# Antibody edits against ribosomal protein uL29

The target is bacterial large ribosomal subunit protein uL29: MTIEEVRKLSDKDLAQKVYELKGDLLSLRFQAKAGQLDNGAKITACRKDIARCLTVENERKAAAKEAAAK

Starting Fv, numbered sequentially along each chain: VH: QVQLVQSGAEVKKPGSSVKVSCKASGGSFSESTISWVRQAPGQGLEYLGWIRVFYRRTKYNEKFKGRVTITADKSTSTAYMELSSLRSEDTAVYYCARGDDGLSLSQPDQYWGQGTMVTVSS VL: DVVMTQSPLSLPVTLGQPASISCRSSQSLDPNEPGSDLYWFQQRPGQSPRRLIYKFSNRDSGVPDRFSGSGSGTDFTLKISRVEAEDVGVYYCMQSKLGSYTFGQGTKLEIK

Here is the predicted structure of the unmutated complex.
Amino acid sequence: MTIEEVRKLSDKDLAQKVYELKGDLLSLRFQAKAGQLDNGAKITACRKDIARCLTVENERKAAAKEAAAK
Amino acid sequence: QVQLVQSGAEVKKPGSSVKVSCKASGGSFSESTISWVRQAPGQGLEYLGWIRVFYRRTKYNEKFKGRVTITADKSTSTAYMELSSLRSEDTAVYYCARGDDGLSLSQPDQYWGQGTMVTVSS
Amino acid sequence: DVVMTQSPLSLPVTLGQPASISCRSSQSLDPNEPGSDLYWFQQRPGQSPRRLIYKFSNRDSGVPDRFSGSGSGTDFTLKISRVEAEDVGVYYCMQSKLGSYTFGQGTKLEIK
Repeated sequence: MTIEEVRKLSDKDLAQKVYELKGDLLSLRFQAKAGQLDNGAKITACRKDIARCLTVENERKAAAKEAAAK
Repeated sequence: QVQLVQSGAEVKKPGSSVKVSCKASGGSFSESTISWVRQAPGQGLEYLGWIRVFYRRTKYNEKFKGRVTITADKSTSTAYMELSSLRSEDTAVYYCARGDDGLSLSQPDQYWGQGTMVTVSS
Repeated sequence: DVVMTQSPLSLPVTLGQPASISCRSSQSLDPNEPGSDLYWFQQRPGQSPRRLIYKFSNRDSGVPDRFSGSGSGTDFTLKISRVEAEDVGVYYCMQSKLGSYTFGQGTKLEIK
């Protein structure tokens, strides 16, 4: 996912995407600890997607806080 | 334009295994969740489990006690469900169903295959 | 472990009249909580299931506007405002809480 694609998600859809990706990341980490060696690149991709989603969430929280201060 | 085509009907003996295929066309296969659902004659719908194709993350219905294995092959855009240690009560129509995992939330079972009849008899 | 209970299990209806199918969940399904969703499916005689309603109340593409979903918490309803002959079939609710998918028993809709 690109950051532009993430920005198209509603607040609710963004929260759901983060929830799903965190579940995917946990599953990948269990697979890695169980000795399944082909998980490294997918773990990195999953972490980057989570980071993009959290970036957009933080931007929206900051914008909402600024609007409320008016 | 999304289409799911399943493998043909099977007749199996108790104790054997069956592997049903589900070939997807249209959309992005790697950005999908493939579910497997069965329906015994005259009965309702029952989940076996699903796979998120990109992450190869699976979830299974505990009722089947590890008898179900769901896999996906990205190179052929085909998902598989294998049910082992077959019993007569496993006689059912088996459906695959596809939901999108793309930008929107996972939305299960938007598109359905035609069903595969599996008959388990002595 | 969410159990979905439908009522009625058999629903004879006169053409042109409304129909209402109830679905109750053993746990609350909050539309604002991530990972908690409700769906409705139709299965016409001899056909594969078809999704009608996703995320509680949204109609899928190509589903007539005479179908509507409503409800919250543990009580959900599928309504058909004016039943047509093509609506004959079995209707299932389904929940997707935390990736664990469960169907109700089904409601068979028939024309009197």

Every structure and effect described here comes from computational prediction, not from measurement.

## Heavy F54E + light S36T

Heavy Phe54 makes a backbone hydrogen bond to target Lys42, and light Ser36 has no steady contact. What do glutamate and threonine do?

Prediction: The mutant is predicted to bind better and becomes the incumbent. Heavy Glu54 only grazes target Lys42 and light Thr36 finds no partner, so their contacts leave the gain unexplained.

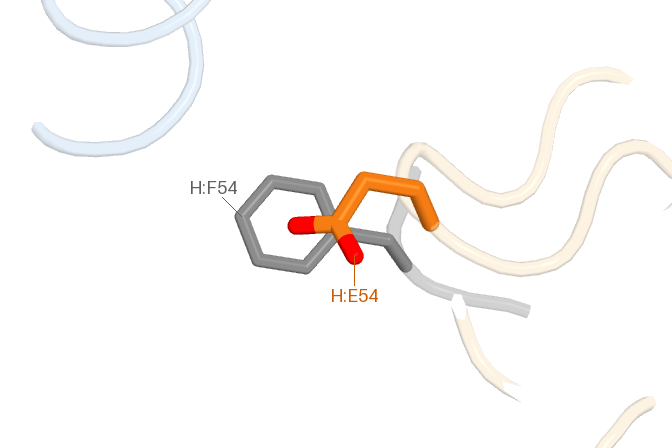
Heavy F54E, with no target residue near enough to draw; close-ups show old side chains gray, new ones orange and target residues blue. The close-ups each come from a single predicted structure, whose polar contacts are dashed; the discussion ignores those that don't recur across predictions.

## Heavy R52H + R57K

Heavy Arg52 forms a salt bridge with target Asp24, and heavy Arg57 with target Glu20 and Asp24. How do histidine and lysine compare?

Prediction: This pair is predicted to bind far worse, with no reliable pose. The acidic patch may need arginine's reach and charge.

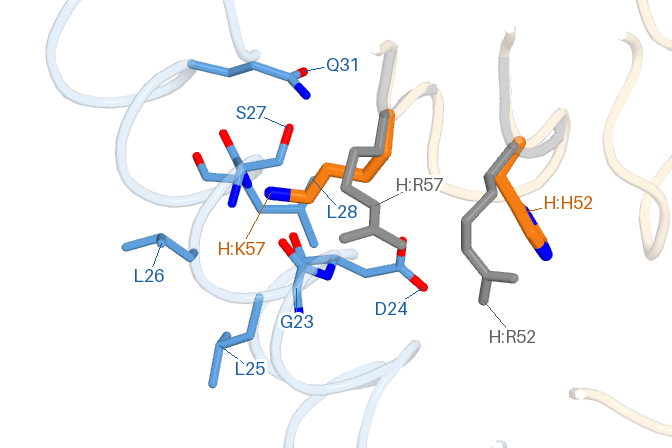
Heavy R52H + R57K, overlaid on the incumbent's pose near target Asp24 and Ser27.

## Heavy R52I + L103M

Heavy Arg52 pairs with target Asp24, while heavy Leu103 rests against target Glu5. What follows from isoleucine and methionine?

Prediction: The mutant cannot be placed confidently and is predicted to bind far worse. Isoleucine cannot form a salt bridge, a plausible cause.

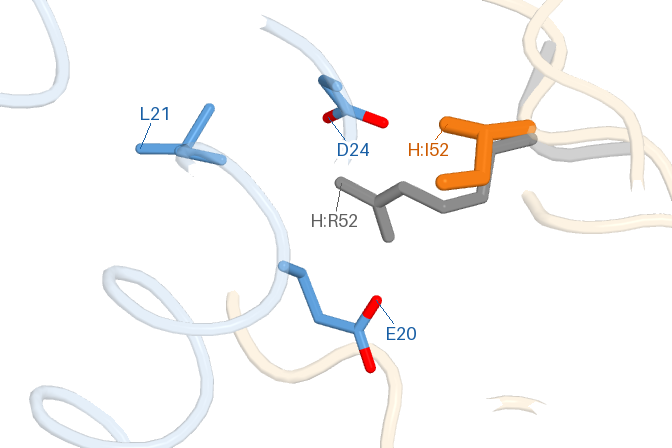
Heavy R52I, overlaid on the incumbent's pose near target Glu20 and Asp24.

## Heavy R56K + R57L + L105Y + light G35E

Heavy Arg56 brushes target Gln31 and Lys42, heavy Arg57 bridges the acidic patch, heavy Leu105 meets target Asp13, and light Gly35 bonds to target Gln16. What if all change?

Prediction: Together they are predicted to bind far worse. No dependable pose emerges, though losing the charge at heavy 57 may contribute.

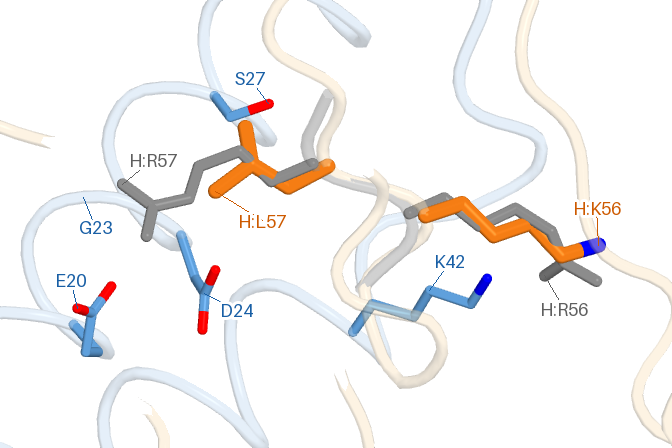
Heavy R56K + R57L, overlaid on the incumbent's pose near target Asp24 and Lys42.

## Heavy R57K + L103F

Besides its salt bridges, heavy Arg57 touches target Gly23 and Ser27; heavy Leu103 touches target Glu5. How do lysine and phenylalanine fare?

Prediction: The mutant is predicted to bind worse. Heavy Lys57 keeps the packing but loses the bridges, suggesting charge alone is insufficient. Heavy Phe103 makes a backbone hydrogen bond to target Lys17.

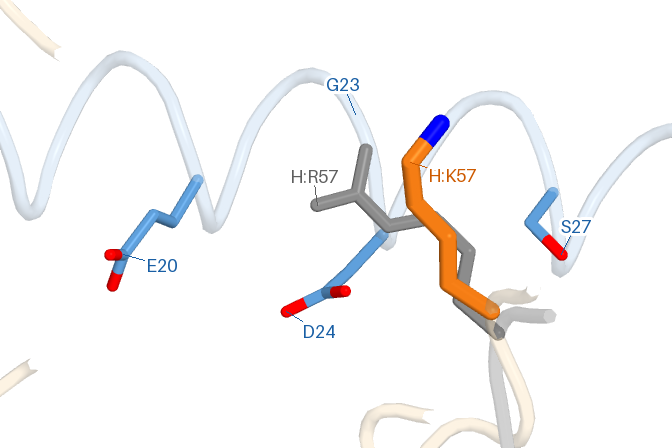
Heavy R57K beside target Glu20 and Asp24.

## Heavy Y55S + R56G + L103F + light S96D

Heavy Tyr55 lies against target Asp24, Leu28, Lys42 and Cys46 and hydrogen-bonds to Asp49. Heavy Arg56 and Leu103 touch little, and light Ser96 nothing steadily. What is the net effect?

Prediction: This combination is predicted to bind worse. Heavy Ser55 bonds to target Asp24 and Gln31, and heavy Phe103 nestles against the target's N-terminal residues. Glycine's flexibility or the added aspartate might outweigh these contacts.

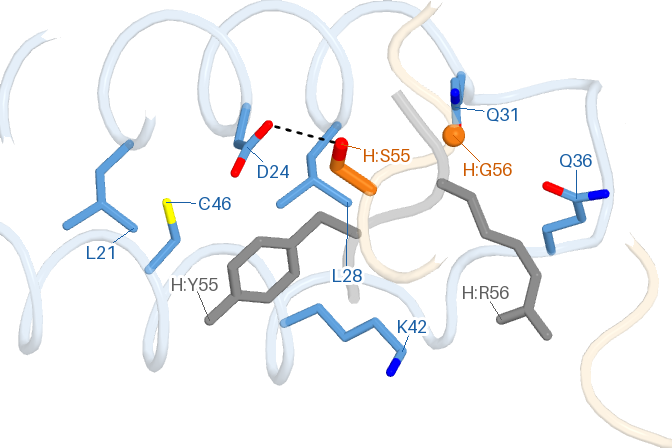
Heavy Y55S + R56G beside target Asp24, Leu28 and Gln31.

## Heavy Y55I + light L98D

Heavy Tyr55 reaches from target Asp24 across to Asp49, while light Leu98 skims target Tyr19. What do isoleucine and aspartate bring?

Prediction: Predicted to bind better, this mutant becomes the incumbent. Heavy Ile55 stays against target Asp24 and Leu28 and adds a backbone hydrogen bond to Gln31. Light Asp98 hydrogen-bonds to target Tyr19. Either edit could be responsible.

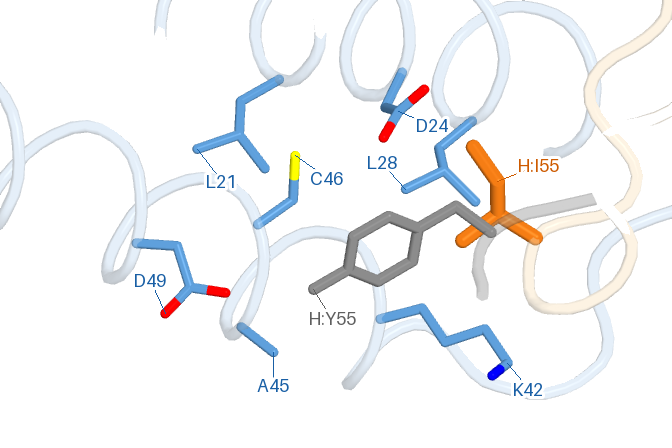
Heavy Y55I beside target Asp24, Leu28 and Cys46.

## Heavy R57H + light K55H

Heavy Arg57 bridges to target Asp24 and bonds to the Glu20 backbone; light Lys55 pairs with target Asp13. What happens with histidine at both?

Prediction: The mutant is predicted to bind worse. Heavy His57 touches target Gly23 and Ser27, and light His55 target Lys12. The salt bridges vanish, probably because histidine is shorter and mostly neutral.

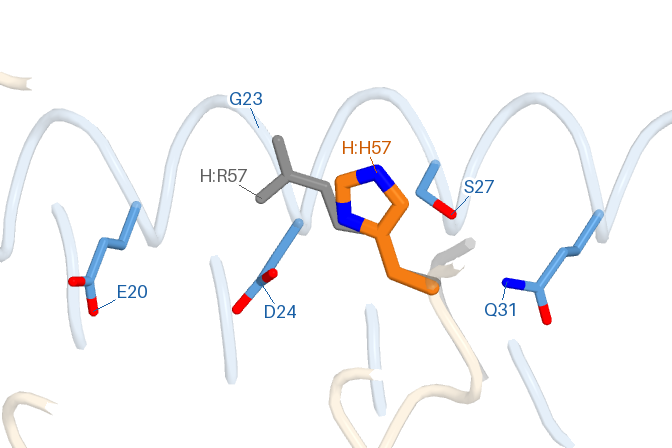
Heavy R57H beside target Gly23, Asp24 and Ser27.

## Heavy E54Y + R57Y

Heavy Glu54 now forms a salt bridge with target Lys42, as heavy Arg57 does with target Asp24. How do tyrosines compare?

Prediction: With both, the antibody is predicted to bind far worse. Heavy Tyr54 keeps a backbone bond to target Lys42, and heavy Tyr57 touches only target Ser27. Lost charge pairing is the likely cost.

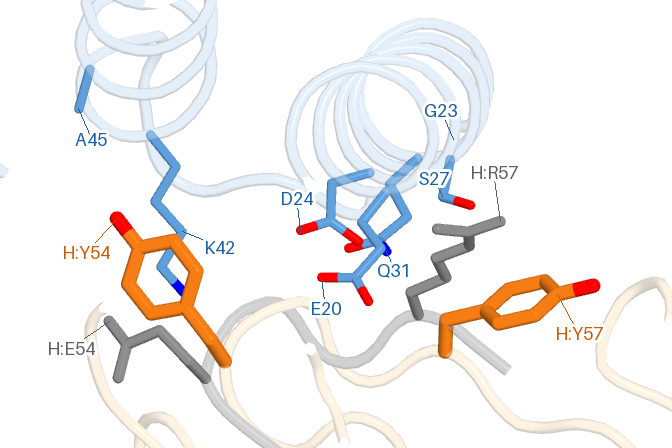
Heavy E54Y + R57Y beside target Asp24, Ser27 and Lys42.

## Heavy R57K + L105Y + S106D + light D98S

Heavy Arg57 and Ser106 bond to target Glu20, heavy Leu105 covers target Asp13 and Gln16, and light Asp98 bonds to target Tyr19. Where does this set lead?

Prediction: It is predicted to bind far worse. Heavy Lys57 retains a bridge to target Asp24, but those hydrogen bonds disappear. Heavy Tyr105 shifts to target Glu20, which may repel heavy Asp106.

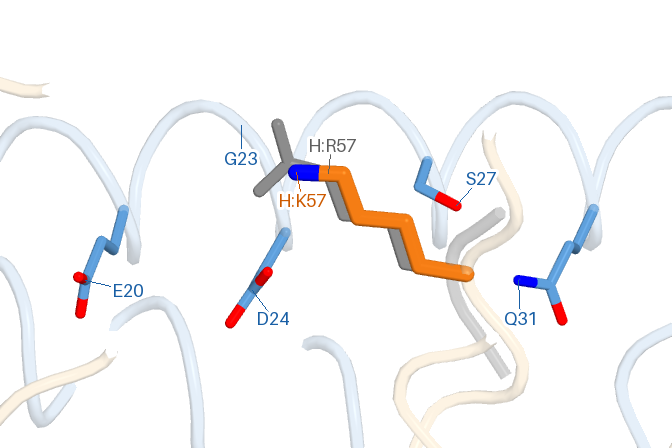
Heavy R57K beside target Glu20 and Asp24.

## Heavy I55R + light P31E + P34N + D98V

Heavy Ile55 sits against target Asp24 and Leu28. Light Pro31, Pro34 and Asp98 between them contact target Lys12, Ala15 and Tyr19. What does replacing them do?

Prediction: The mutant is predicted to bind far worse. Without a trustworthy pose the cause is unclear, although removing the prolines may loosen their loop.

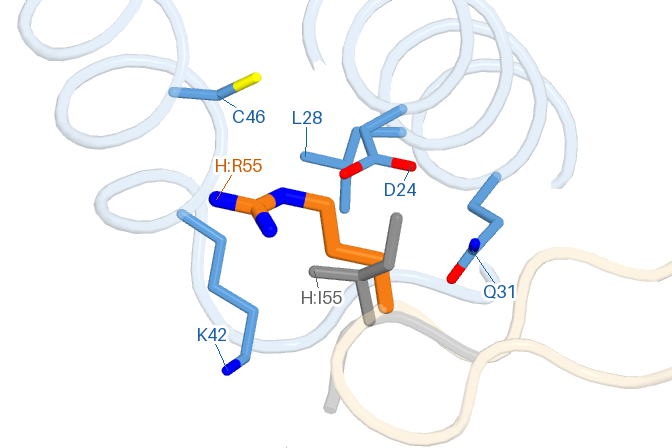
Heavy I55R, overlaid on the incumbent's pose near target Leu28 and Lys42.

## Heavy I55N + L105Y

Heavy Ile55 contacts target Asp24 and Leu28, and heavy Leu105 target Asp13 and Gln16. How do more polar residues fare?

Prediction: This pair is predicted to bind far worse, and its placement is uncertain. Disturbed packing at either site is one possibility.

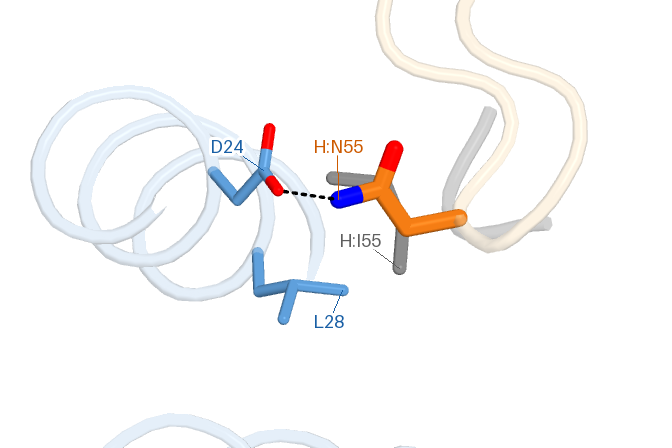
Heavy I55N beside target Asp24 and Leu28.

## Heavy E54F + I55S + D109F + light D98L

Heavy Glu54 pairs with target Lys42, heavy Ile55 meets target Asp24 and Leu28, and light Asp98 bonds to target Tyr19. Heavy Asp109 has no steady contact. What is the combined result?

Prediction: The mutant is predicted to bind better and takes over as incumbent. Heavy Phe54 lies against target Leu28 and Lys42, heavy Ser55 hydrogen-bonds to target Asp24, Ser27 and Gln31, and light Leu98 covers target Tyr19. Heavy Arg57 releases target Asp24, while light Thr36 and Asp37 engage target Lys12. Heavy Phe109 finds no partner. The new packing and bonds probably help, but no edit is isolated.

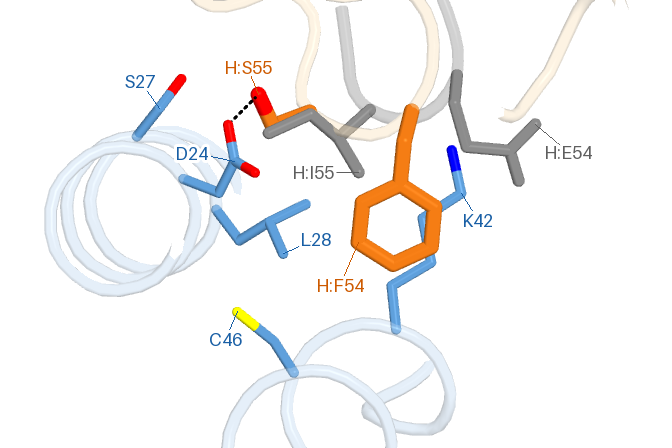
Heavy E54F + I55S beside target Asp24, Leu28 and Lys42.

## Light P34L + F56E

Light Pro34 rests on target Ala15 and Gln16, and light Phe56 grazes target Lys12. What do leucine and glutamate change?

Prediction: The result is predicted to bind far worse. Light Leu34 keeps only target Ala15, and light Glu56 has no lasting contact. These small losses hardly explain the drop; loop shape may matter.

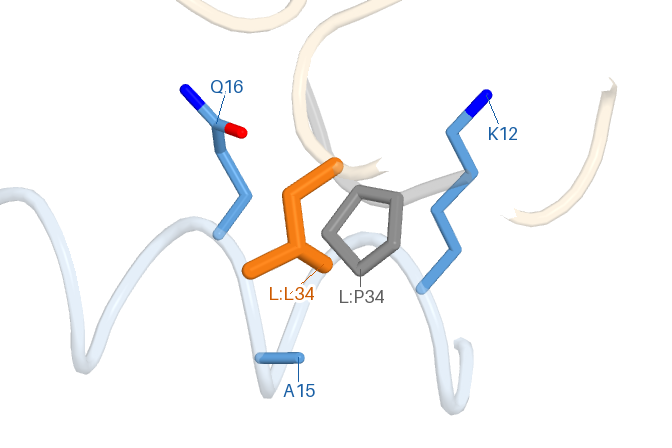
Light P34L beside target Ala15 and Gln16.

## Heavy R57N + light P31Q

Heavy Arg57 now touches just target Gly23, and light Pro31 makes a backbone bond to target Lys12. What happens with amide side chains?

Prediction: This mutant is predicted to bind about as well, and the incumbent stays. Heavy Asn57 meets target Ser27, and light Gln31 preserves the backbone bond. The arginine presumably matters less once it has no salt bridge.

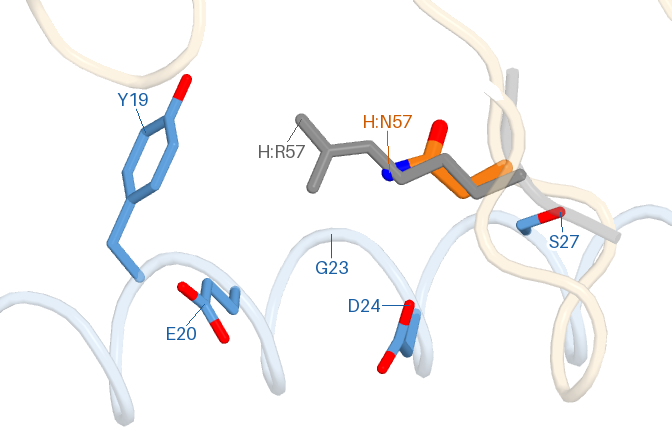
Heavy R57N beside target Gly23 and Ser27.

## Heavy S55L + S104A

Heavy Ser55 hydrogen-bonds to target Asp24, whereas heavy Ser104 has no steady partner. What if both lose their hydroxyls?

Prediction: The antibody is then predicted to bind far worse, with no settled pose. Leucine cannot supply serine's side-chain bond and may crowd the site.

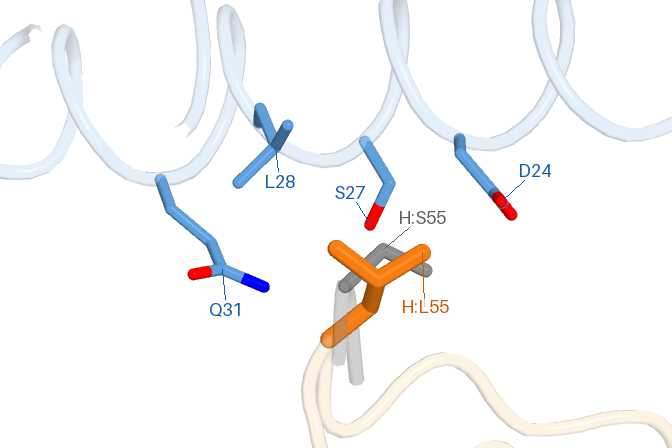
Heavy S55L beside target Asp24 and Leu28.

## Heavy S55T + light N32D

Heavy Ser55 bonds to target Asp24, Ser27 and Gln31; light Asn32 brushes target Lys12. How do their close relatives compare?

Prediction: The mutant is predicted to bind far worse. Both positions keep their contacts and heavy Arg57 regains its bridge to target Asp24, but heavy Phe54 leaves target Leu28. Threonine's methyl might displace it, though the contacts poorly explain so large a drop.

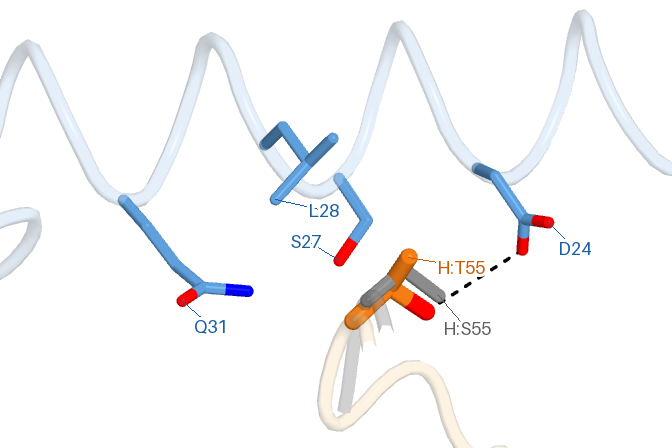
Heavy S55T beside target Asp24 and Leu28.

## Heavy F54Q + S55W + R57H + L105K

Heavy Phe54 and Ser55 share target Leu28, heavy Arg57 touches target Gly23, and heavy Leu105 now meets target Glu20. What comes of these replacements?

Prediction: Together they are predicted to bind far worse. Heavy Trp55 extends to target Ala45 and Cys46 and heavy His57 bonds to target Asp24, but heavy Gln54 and Lys105 lose steady contact. The added bulk apparently cannot compensate.

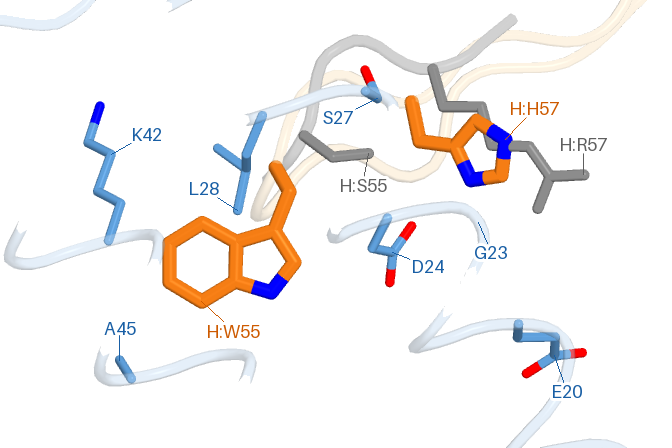
Heavy S55W + R57H beside target Asp24, Leu28 and Ala45.

## The overall best and what uL29 wants

The incumbent formed by heavy E54F + I55S + D109F + light D98L is the overall best. It has a confidently modelled interface and is predicted to bind far better than the start, from which it differs by heavy Y55S + D109F + light S36T.

Final sequence: VH: QVQLVQSGAEVKKPGSSVKVSCKASGGSFSESTISWVRQAPGQGLEYLGWIRVFSRRTKYNEKFKGRVTITADKSTSTAYMELSSLRSEDTAVYYCARGDDGLSLSQPFQYWGQGTMVTVSS VL: DVVMTQSPLSLPVTLGQPASISCRSSQSLDPNEPGTDLYWFQQRPGQSPRRLIYKFSNRDSGVPDRFSGSGSGTDFTLKISRVEAEDVGVYYCMQSKLGSYTFGQGTKLEIK

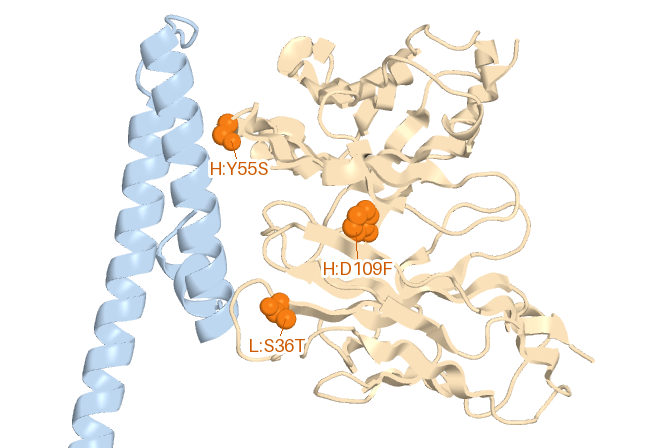
The final complex, with target pale blue, binder pale orange and side chains that differ from the start as orange spheres.

On the heavy chain, the predictions favor arginine at 52 to pair with target Asp24, phenylalanine at 54 against target Leu28 and Lys42, and beside it a small, hydrogen-bonding serine at 55. Leucine at heavy 105 covers target Glu20. Arginine at heavy 57 appears valuable chiefly when it forms a salt bridge.

On the light chain, they favor Pro34 in a loop whose backbone bonds to target Lys12 and Gln16. Light Asp37 and Lys55 complement target Lys12 and Asp13, and light Leu98 offers a hydrophobic surface to target Tyr19.

They disfavor removing heavy Arg52 or light Pro34, and enlarging heavy Ser55 in this final setting. Every mutant combines edits, so each single-position preference remains an inference.